The target is a nucleotide-binding protein from Bacteroidota.

Target sequence: MNYLLDTNILLIYIRDEATRDFIEKTYDPFGVNNNPIISIVTVGEIRSLAKRNHWGKKKMALLNEILGEIIIADINSEDVIEKYAEIDAFSQGRLNERPLSKSARNMGKNDLWIAAIAEVTKSTLMTTDNDFDHLDIEYFKLTKIVRKKNI

Starting binder sequence: QRPYINLTSEDWEVLKLLSRGPKVDLRQAERVIGELQARHAAERSPEKRGGLEIVIDRMLARYRRVAADRAQ

The predicted pose of the binder on its target:
């Protein structure tokens, strides 16, 4: 399967061992039968977070190891740009050929790029976020991850 | 720099189907792999060449597995 991982899933792999172990046991997105993918947008987001939080050598080494196993999909293609526009119009209830059955919303711009990439890459989107719920089944399959609380 | 890639919708679909095995059209997969190999040979950007190599290597390994399984 193609799994598109968002920024929060990468953060789980870096700092939340319990939730990471659940993801690997249940979905195994890095397994031999799966293709782990992220958007280039997610690379920007995680690098910004690492800079702002002054990540040390250990966290940076782990990030680089994870990124070395992932296919990074660029947003600069006609297919992605067209799907971005379609998903935005659909999410606002302004796409005539595909009526929205849920409450209309204005998605964040990075979330729109991630959703467009998920559709174009034929991926199941793995996320902790509720912001994609109206797109499940409509554009791609959604796998929602519930983070374990610190004890 | 980490390699990144643009692929067509068909390329992404073939990558997905090869990971699942038995439902992929092997003639389509051969054509897609061949086109990516030609694109790789012509690509001058080190980052894009690296992205193509990752995808081609995954597709080839899985194609060979599926082809071997179907020959039995």
């Amino acid at each position: 399967m193609n799994y598109l991982l968002d920024t929060n899933i990468l953060l789980i792999y870096i700092r939340d061992e319990a939730t990471r172990d659940f993801i690997e046991k249940t979905y195994d997105p890095f397994g031999v039968n799966n293709n782990p993918i992220i958007s280039i947008v997610t690379v920007g987001e995680i690098r910004s977070l690492a800079k702002r939080n002054h990540w040390g050598k250990k966290k940076m080494a782990l990030l680089n190891e994870i990124l070395g196993e992932i296919i990074i999909a660029d947003i600069n293609s006609e297919d992605v740009i067209e799907k971005y526009a379609e998903i935005d119009a659909f999410s606002q209830g302004r796409l005539n050929e595909r009526p929205l059955s849920k409450s209309a919303r204005n998605m964040g711009k990075n979330d729109l790029w991630i959703a467009a990439i998920a559709e174009v890459t034929k991926s199941t989107l793995m996320t902790t976020d509720n912001d994609f719920d109206h797109l499940d089944i409509e554009y791609f399959k959604l796998t929602k991850i519930v983070r374990k609380k610190n004890i | 720099q980490r390699p990144y890639i643009n692929l067509t919708s068909e390329d992404w679909e073939v990558l997905k189907l090869l990971s699942r095995g038995p439902k992929v059209d092997l003639r389509q997969a051969e054509r897609v792999i061949g086109e990516l190999q030609a694109r790789h040979a012509a690509e001058r950007s080190p980052e894009k060449r690296g992205g193509l190599e990752i995808v081609i290597d995954r597709m080839l390994a899985r194609y060979r597995r599926v082809a071997a399984d179907r020959a039995q």

All structures and outcomes here are model predictions, untested by experiment.

The first candidate carries S9A in binder helix 1, where serine hydrogen-bonds to target K122. Predicted affinity is retained, and the starting design remains the running best. Alanine only grazes K122, and binder E13 no longer rests against that lysine, which suggests that these contacts contribute little.

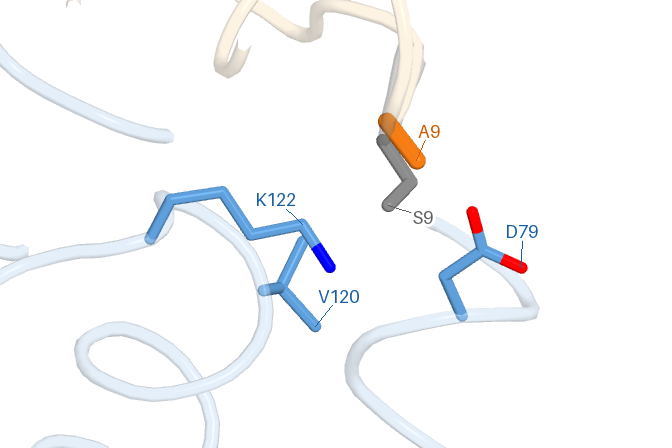
S9A beside target D79, V120 and K122, with the old side chain in gray, the new one in orange and target residues in blue. In every panel, a dashed line is a polar contact in that particular model; the text follows the consensus of the predictions, so the two can differ.

R2T lies in the binder's N-terminal loop, where arginine leans on target L67 and I72. This variant's modelled grip on the target is far tighter than before, and it becomes the running best. Threonine sits against target V43 and hydrogen-bonds to R47; elsewhere, binder R58 gains contact with target P36, while binder E13 eases away from target K122. A likely reason for the gain is that a small, neutral side chain suits the neighborhood of R47 better than a long one bearing the same positive charge.

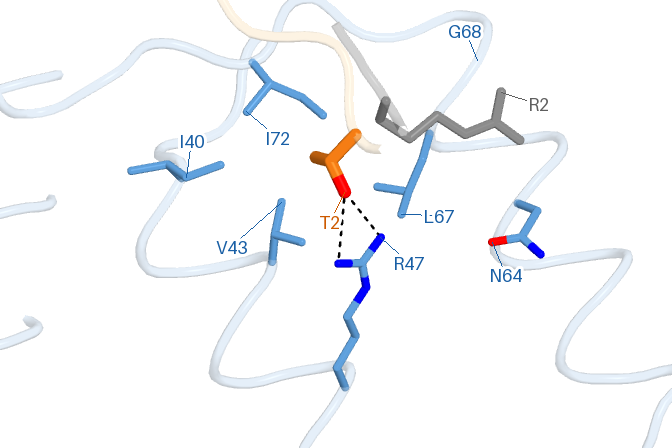
R2T among target V43, R47, L67 and I72.

The next candidate combines E13F and K16R in helix 1 with R65L in helix 3. Binder E13 skims target K122, binder K16 contacts target N2 and bonds to the K122 backbone, and binder R65 brushes target V32 and N33. For this combination, predicted binding is lower. F13 makes little contact, L65 has no lasting partner, and R16 lies against N2 and K122 without the backbone bond. Binder S19 also loses target N33, while binder R62 trades its bond to the target V32 backbone for one to N33. The lost backbone bonds may matter, but no single replacement can be blamed.

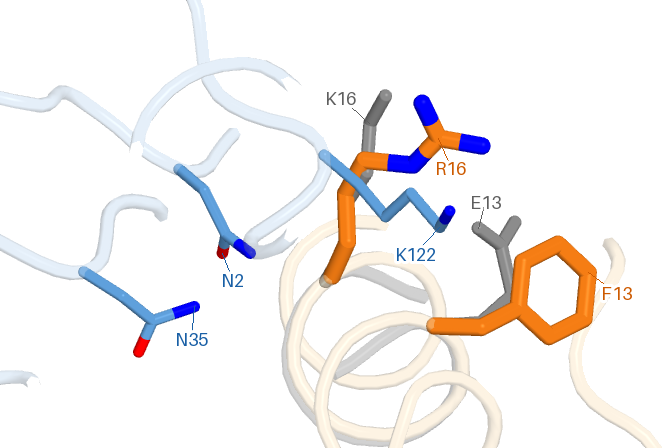
K16R and E13F near target N2, N35 and K122.

T2V alters the loop threonine that touches target V43 and bonds to R47. With the running best as the baseline, computed affinity stays about level, so T2 is kept. Valine, similar in shape but without a hydroxyl, preserves the V43 contact and gives up the hydrogen bond. The advantage over arginine therefore probably comes from compact size or the removal of charge, with the bond adding little.

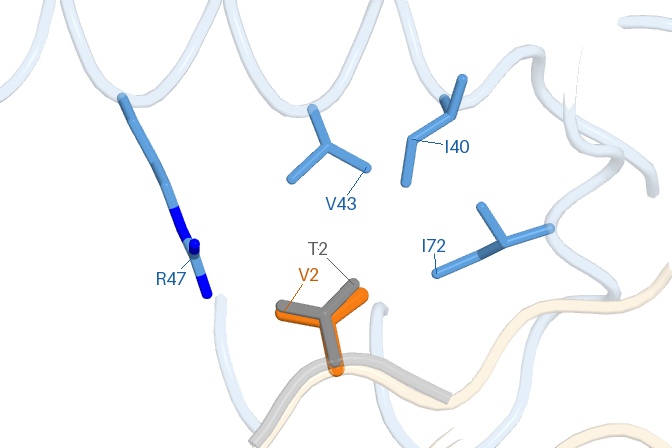
T2V with target I40, V43, R47 and I72.

K16A trims the helix 1 lysine that meets target N2 and the backbone of K122. Predicted affinity is essentially unchanged, and the running best stands. Alanine makes only glancing contact with target M1, N2 and N35, so the lysine's reach and charge appear dispensable.

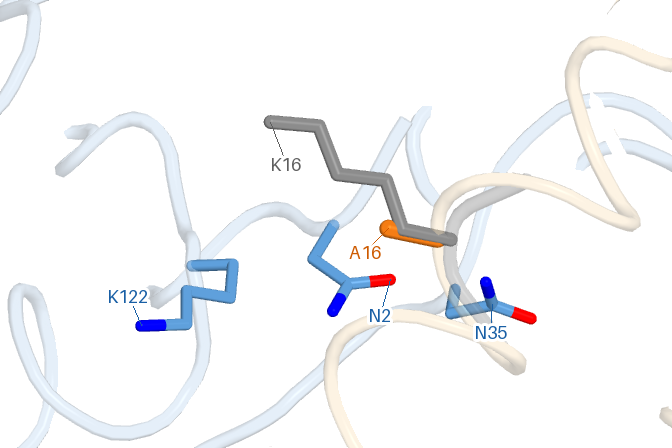
K16A facing target N2, N35 and K122.

E13P, K16R and R65Q come together. In the running best, E13 lightly touches target K122, K16 engages target N2 and the K122 backbone, and R65 skirts target V32 and N33. This variant's predicted grip is far looser than before. The binder shifts: Q65 bonds to target N33, R16 contacts target K122 and W12 reaches target S77 and V80, but binder Y4 and I5 lose their hold on target D74. Proline lacks the amide hydrogen that a helix uses for bonding and may distort helix 1, although its effect is not isolated here.

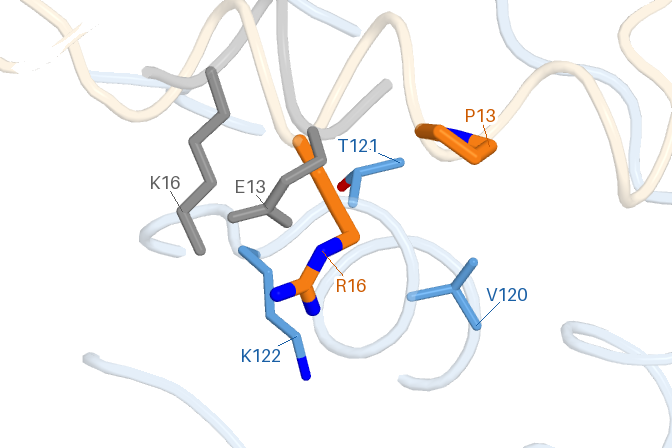
K16R and E13P near target V120, T121 and K122, with the old binder laid onto the new pose.

Another candidate joins N6Q in the loop, L15H in helix 1 and R62Q in helix 3. Binder N6 rests on target D74, binder L15 lies against target N35 and shares a backbone hydrogen bond with it, and binder R62 bonds to target N35 and the backbone of V32 and N34. For this trio, computed binding is much lower. No reliable bound arrangement emerges, so new contacts cannot explain the result. Disturbing both partners of N35 at once is one possible cause.

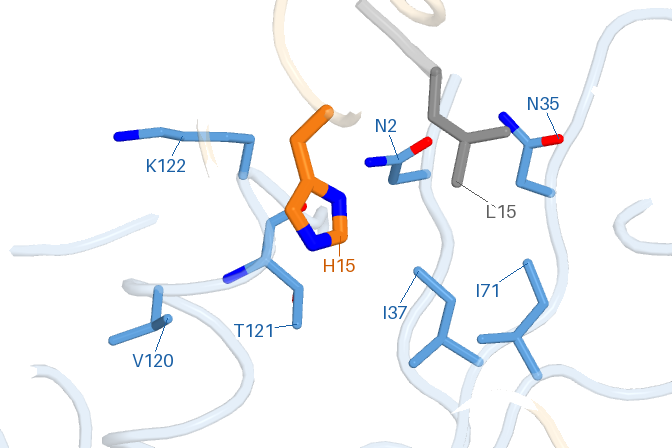
L15H near target N2, N35, I37 and I71, with the variant laid onto the earlier design's pose.

W12F changes the helix 1 tryptophan that spreads across target I37, I71, A73, V120 and T121. Relative to the running best, it lowers predicted affinity. Phenylalanine keeps I37, I71 and T121 and makes a backbone hydrogen bond with target N2, but misses A73 and V120. Among other rearrangements, binder S19 loses its bonds to the backbone of target M1 and N33. The smaller ring probably leaves this largely nonpolar patch underfilled.

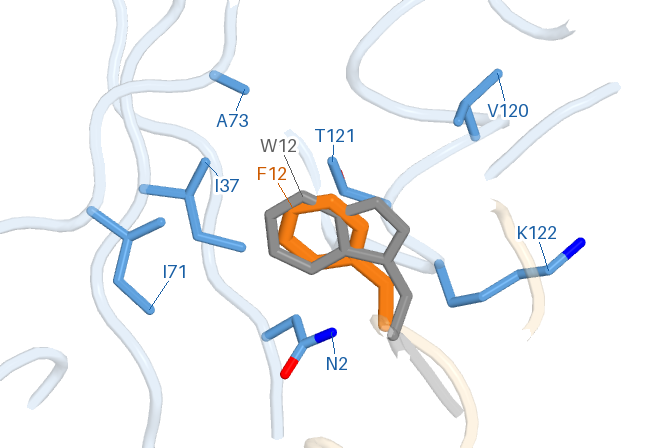
W12F amid target I37, I71, A73, V120 and T121.

K16T puts threonine in place of the helix 1 lysine that contacts target N2 and the K122 backbone. Modelled affinity is greatly diminished versus the running best. Threonine hydrogen-bonds to N2, but binder S9, W12 and S19 lose contacts with target K122, V120 and M1, respectively. Since alanine is tolerated here, the absence of lysine is an unlikely cause. Threonine branches close to the backbone, which may unsettle the helix or its seating.

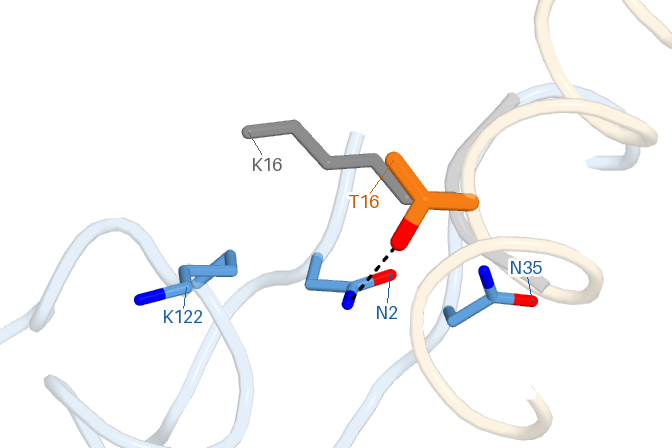
K16T alongside target N2, N35 and K122.

N6Y enlarges the loop residue that rests against target D74. The variant's grip is predicted to be looser than before. Tyrosine contacts target S77 instead, which suggests that the bulky ring cannot take the place of a small polar group beside the aspartate.

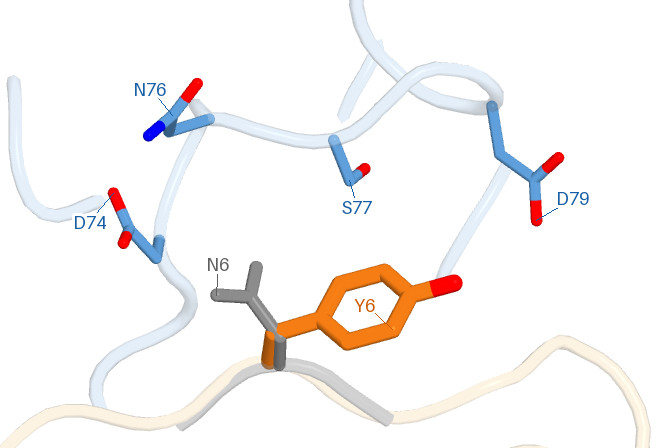
N6Y near target D74, N76, S77 and D79.

I5V shortens a loop residue whose backbone pairs, in the manner of a strand, with the backbone of target I72 and D74. For I5V, predicted binding is higher, and the replacement joins R2T in the running best. Valine makes the same backbone bonds, so the contacts do not explain the gain. It may fit more easily while keeping the branching that favors an extended chain.

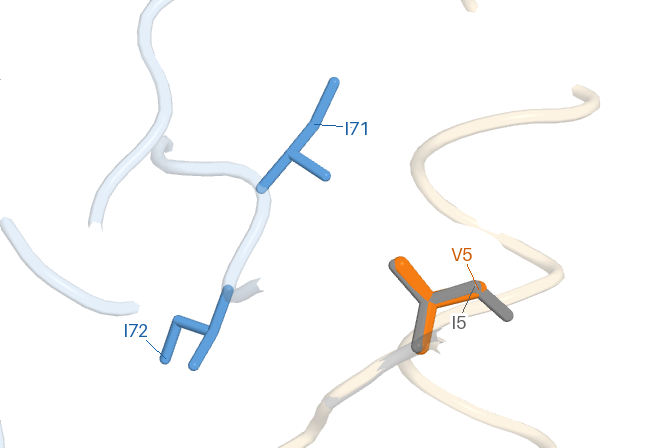
I5V next to target I71 and I72.

L15E replaces the helix 1 leucine that lies against target N35 and forms a backbone hydrogen bond with it. Compared with the running best, it sharply lowers computed affinity. Glutamate still touches N35, but the bond is gone. Binder R58 also loses its bond to the target N34 backbone, and binder S9 turns from target K122 to D79. A likely cost is placing a charge, which prefers water, where a nonpolar side chain was sheltered.

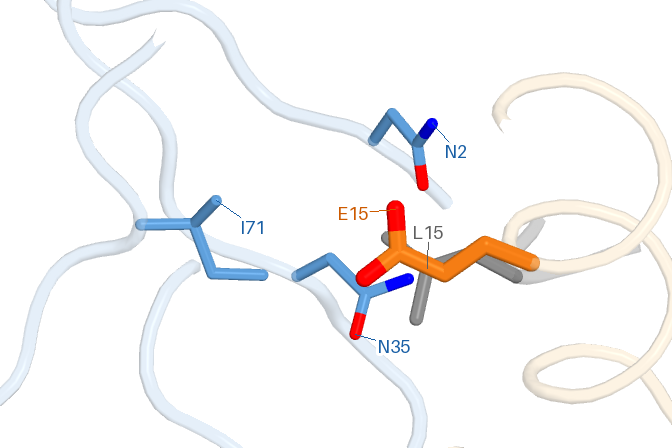
L15E with target N2, N35 and I71.

E13D, R58W and R65E form the next candidate. Binder R58, in helix 3, bonds to the backbone of target N34 and E69 and lies along P36 and I71, while binder E13 and R65 only brush target K122 and V32, respectively. Predicted affinity is much diminished versus the running best. D13 gains a salt bridge to K122, W58 covers target N35, P36 and I71 without the arginine's hydrogen bonds, and E65 finds no stable partner. Losing those bonds plausibly outweighs the salt bridge, though the replacements cannot be judged separately.

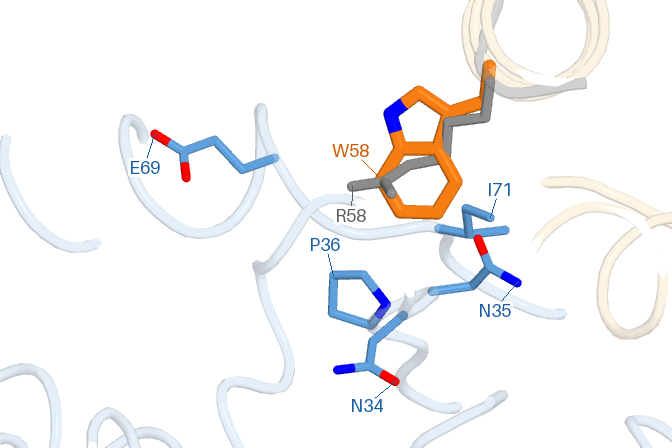
R58W among target N34, N35, P36, E69 and I71.

P3Y and N6H in the loop accompany W12Y in helix 1. Binder P3 grazes target I72, binder N6 touches and hydrogen-bonds to target D74, and W12 covers target I37, I71, A73, V120 and T121. This variant's modelled grip is far looser than before. Y3 remains at the margin, H6 moves to target S77, and Y12 keeps only I37 and T121 while adding a backbone bond with target N2. The changes at positions 6 and 12 echo N6Y and W12F, so both may contribute.

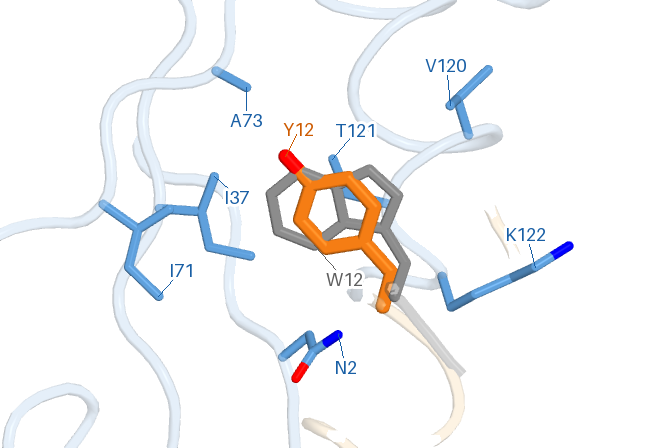
W12Y surrounded by target N2, I37, I71, A73, V120 and T121.

W12F now appears on the design containing V5, where tryptophan still spans target I37, I71, A73, V120 and T121. For W12F in this setting, predicted binding is much lower. Phenylalanine again makes a backbone bond with target N2, but its ring reaches only I37 and T121, and binder S9 switches from target K122 to the V120 backbone. With I71 lost as well, the result supports the inference that this patch needs the full breadth of the indole ring.

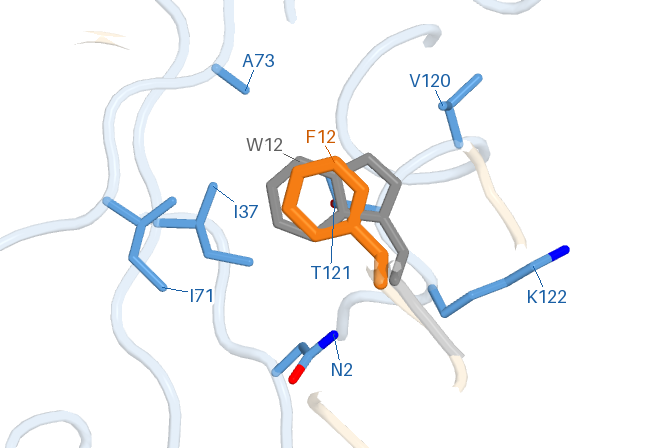
W12F beside target N2, I37, I71, A73, V120 and T121.

L15S places serine where the helix 1 leucine contacts target N35 and shares a backbone bond with it. With the running best as the baseline, it greatly lowers expected affinity. The binder cannot be placed on the target with confidence, leaving no new contacts to interpret. Taken with L15E, the result suggests that position 15 needs nonpolar bulk, since a polar side chain fares badly even without a charge.

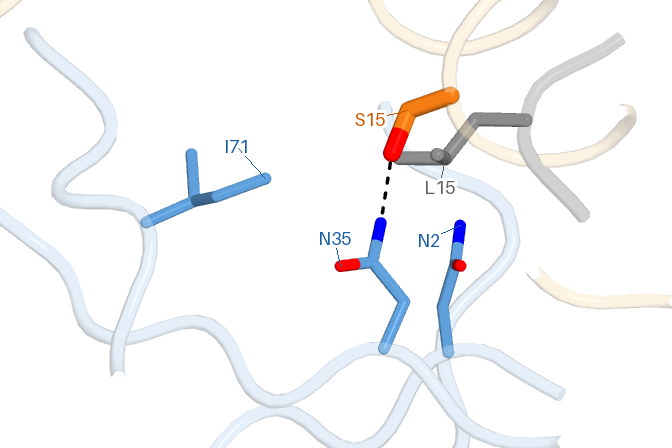
L15S near target N2, N35 and I71, with the variant superimposed on the earlier design's pose.

D11E and K16Q in helix 1 are combined with R62Q in helix 3. Binder D11 has no persistent target contact, K16 meets target N2 and the K122 backbone, and binder R62 in the running best only skims target V32 and N33. Predicted affinity is improved, and this candidate becomes the running best. E11 remains unengaged, Q16 keeps the N2 contact, and Q62 hydrogen-bonds to target N35 and the V32 backbone. Binder R65 now touches V32 and bonds to its backbone, while binder R58 exchanges its bond to the target E69 backbone for one to that of G31. Closer pairing between helix 3 and this target loop is a plausible cause, but no replacement can be credited alone.

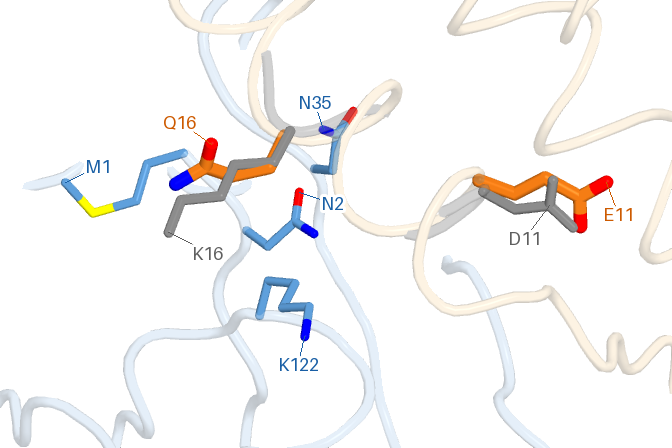
K16Q and D11E with target M1, N2, N35 and K122.

The best design overall carries R2T, I5V, D11E, K16Q and R62Q. It is predicted to bind far better than the start, and its interface is modelled with confidence.

Final binder sequence: QTPYVNLTSEEWEVLQLLSRGPKVDLRQAERVIGELQARHAAERSPEKRGGLEIVIDRMLAQYRRVAADRAQ

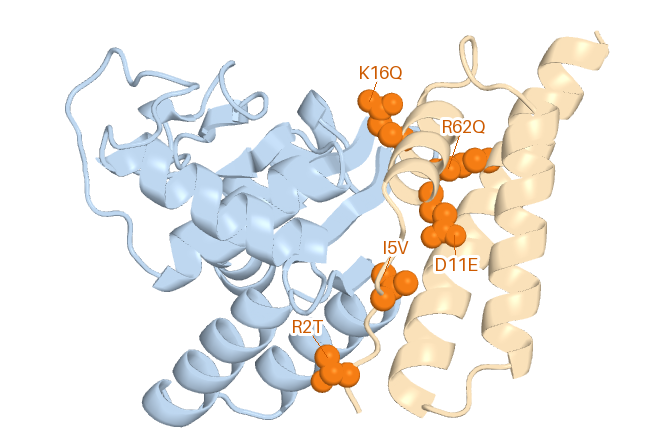
The whole final complex, with the target in pale blue, the binder in pale orange and side chains that differ from the start as orange spheres.

The predictions favor a binder that engages this target through its N-terminal loop and helices 1 and 3. In the loop, they favor a compact, uncharged residue at position 2, threonine or valine, beside target V43 and R47. Valine is preferred to isoleucine at position 5, whose backbone pairs with target I72 and D74, and a small polar asparagine at position 6 suits D74. Binder Y4 lies across target I40, I72 and D74, though no candidate varies it.

In helix 1, the predictions favor tryptophan at position 12 to cover target I37, I71, A73, V120 and T121, and leucine at position 15 against target N35. Positions 9 and 16 each tolerate alanine. In helix 3, they favor long hydrogen-bonding side chains, R58, Q62 and R65, facing the target stretch from G31 to N35, although that evidence comes only from combined replacements. They weigh against arginine at position 2, a bulky ring at 6, a smaller ring at 12, a charged or small polar residue at 15 and threonine at 16, and less certainly against proline at 13 and tryptophan at 58.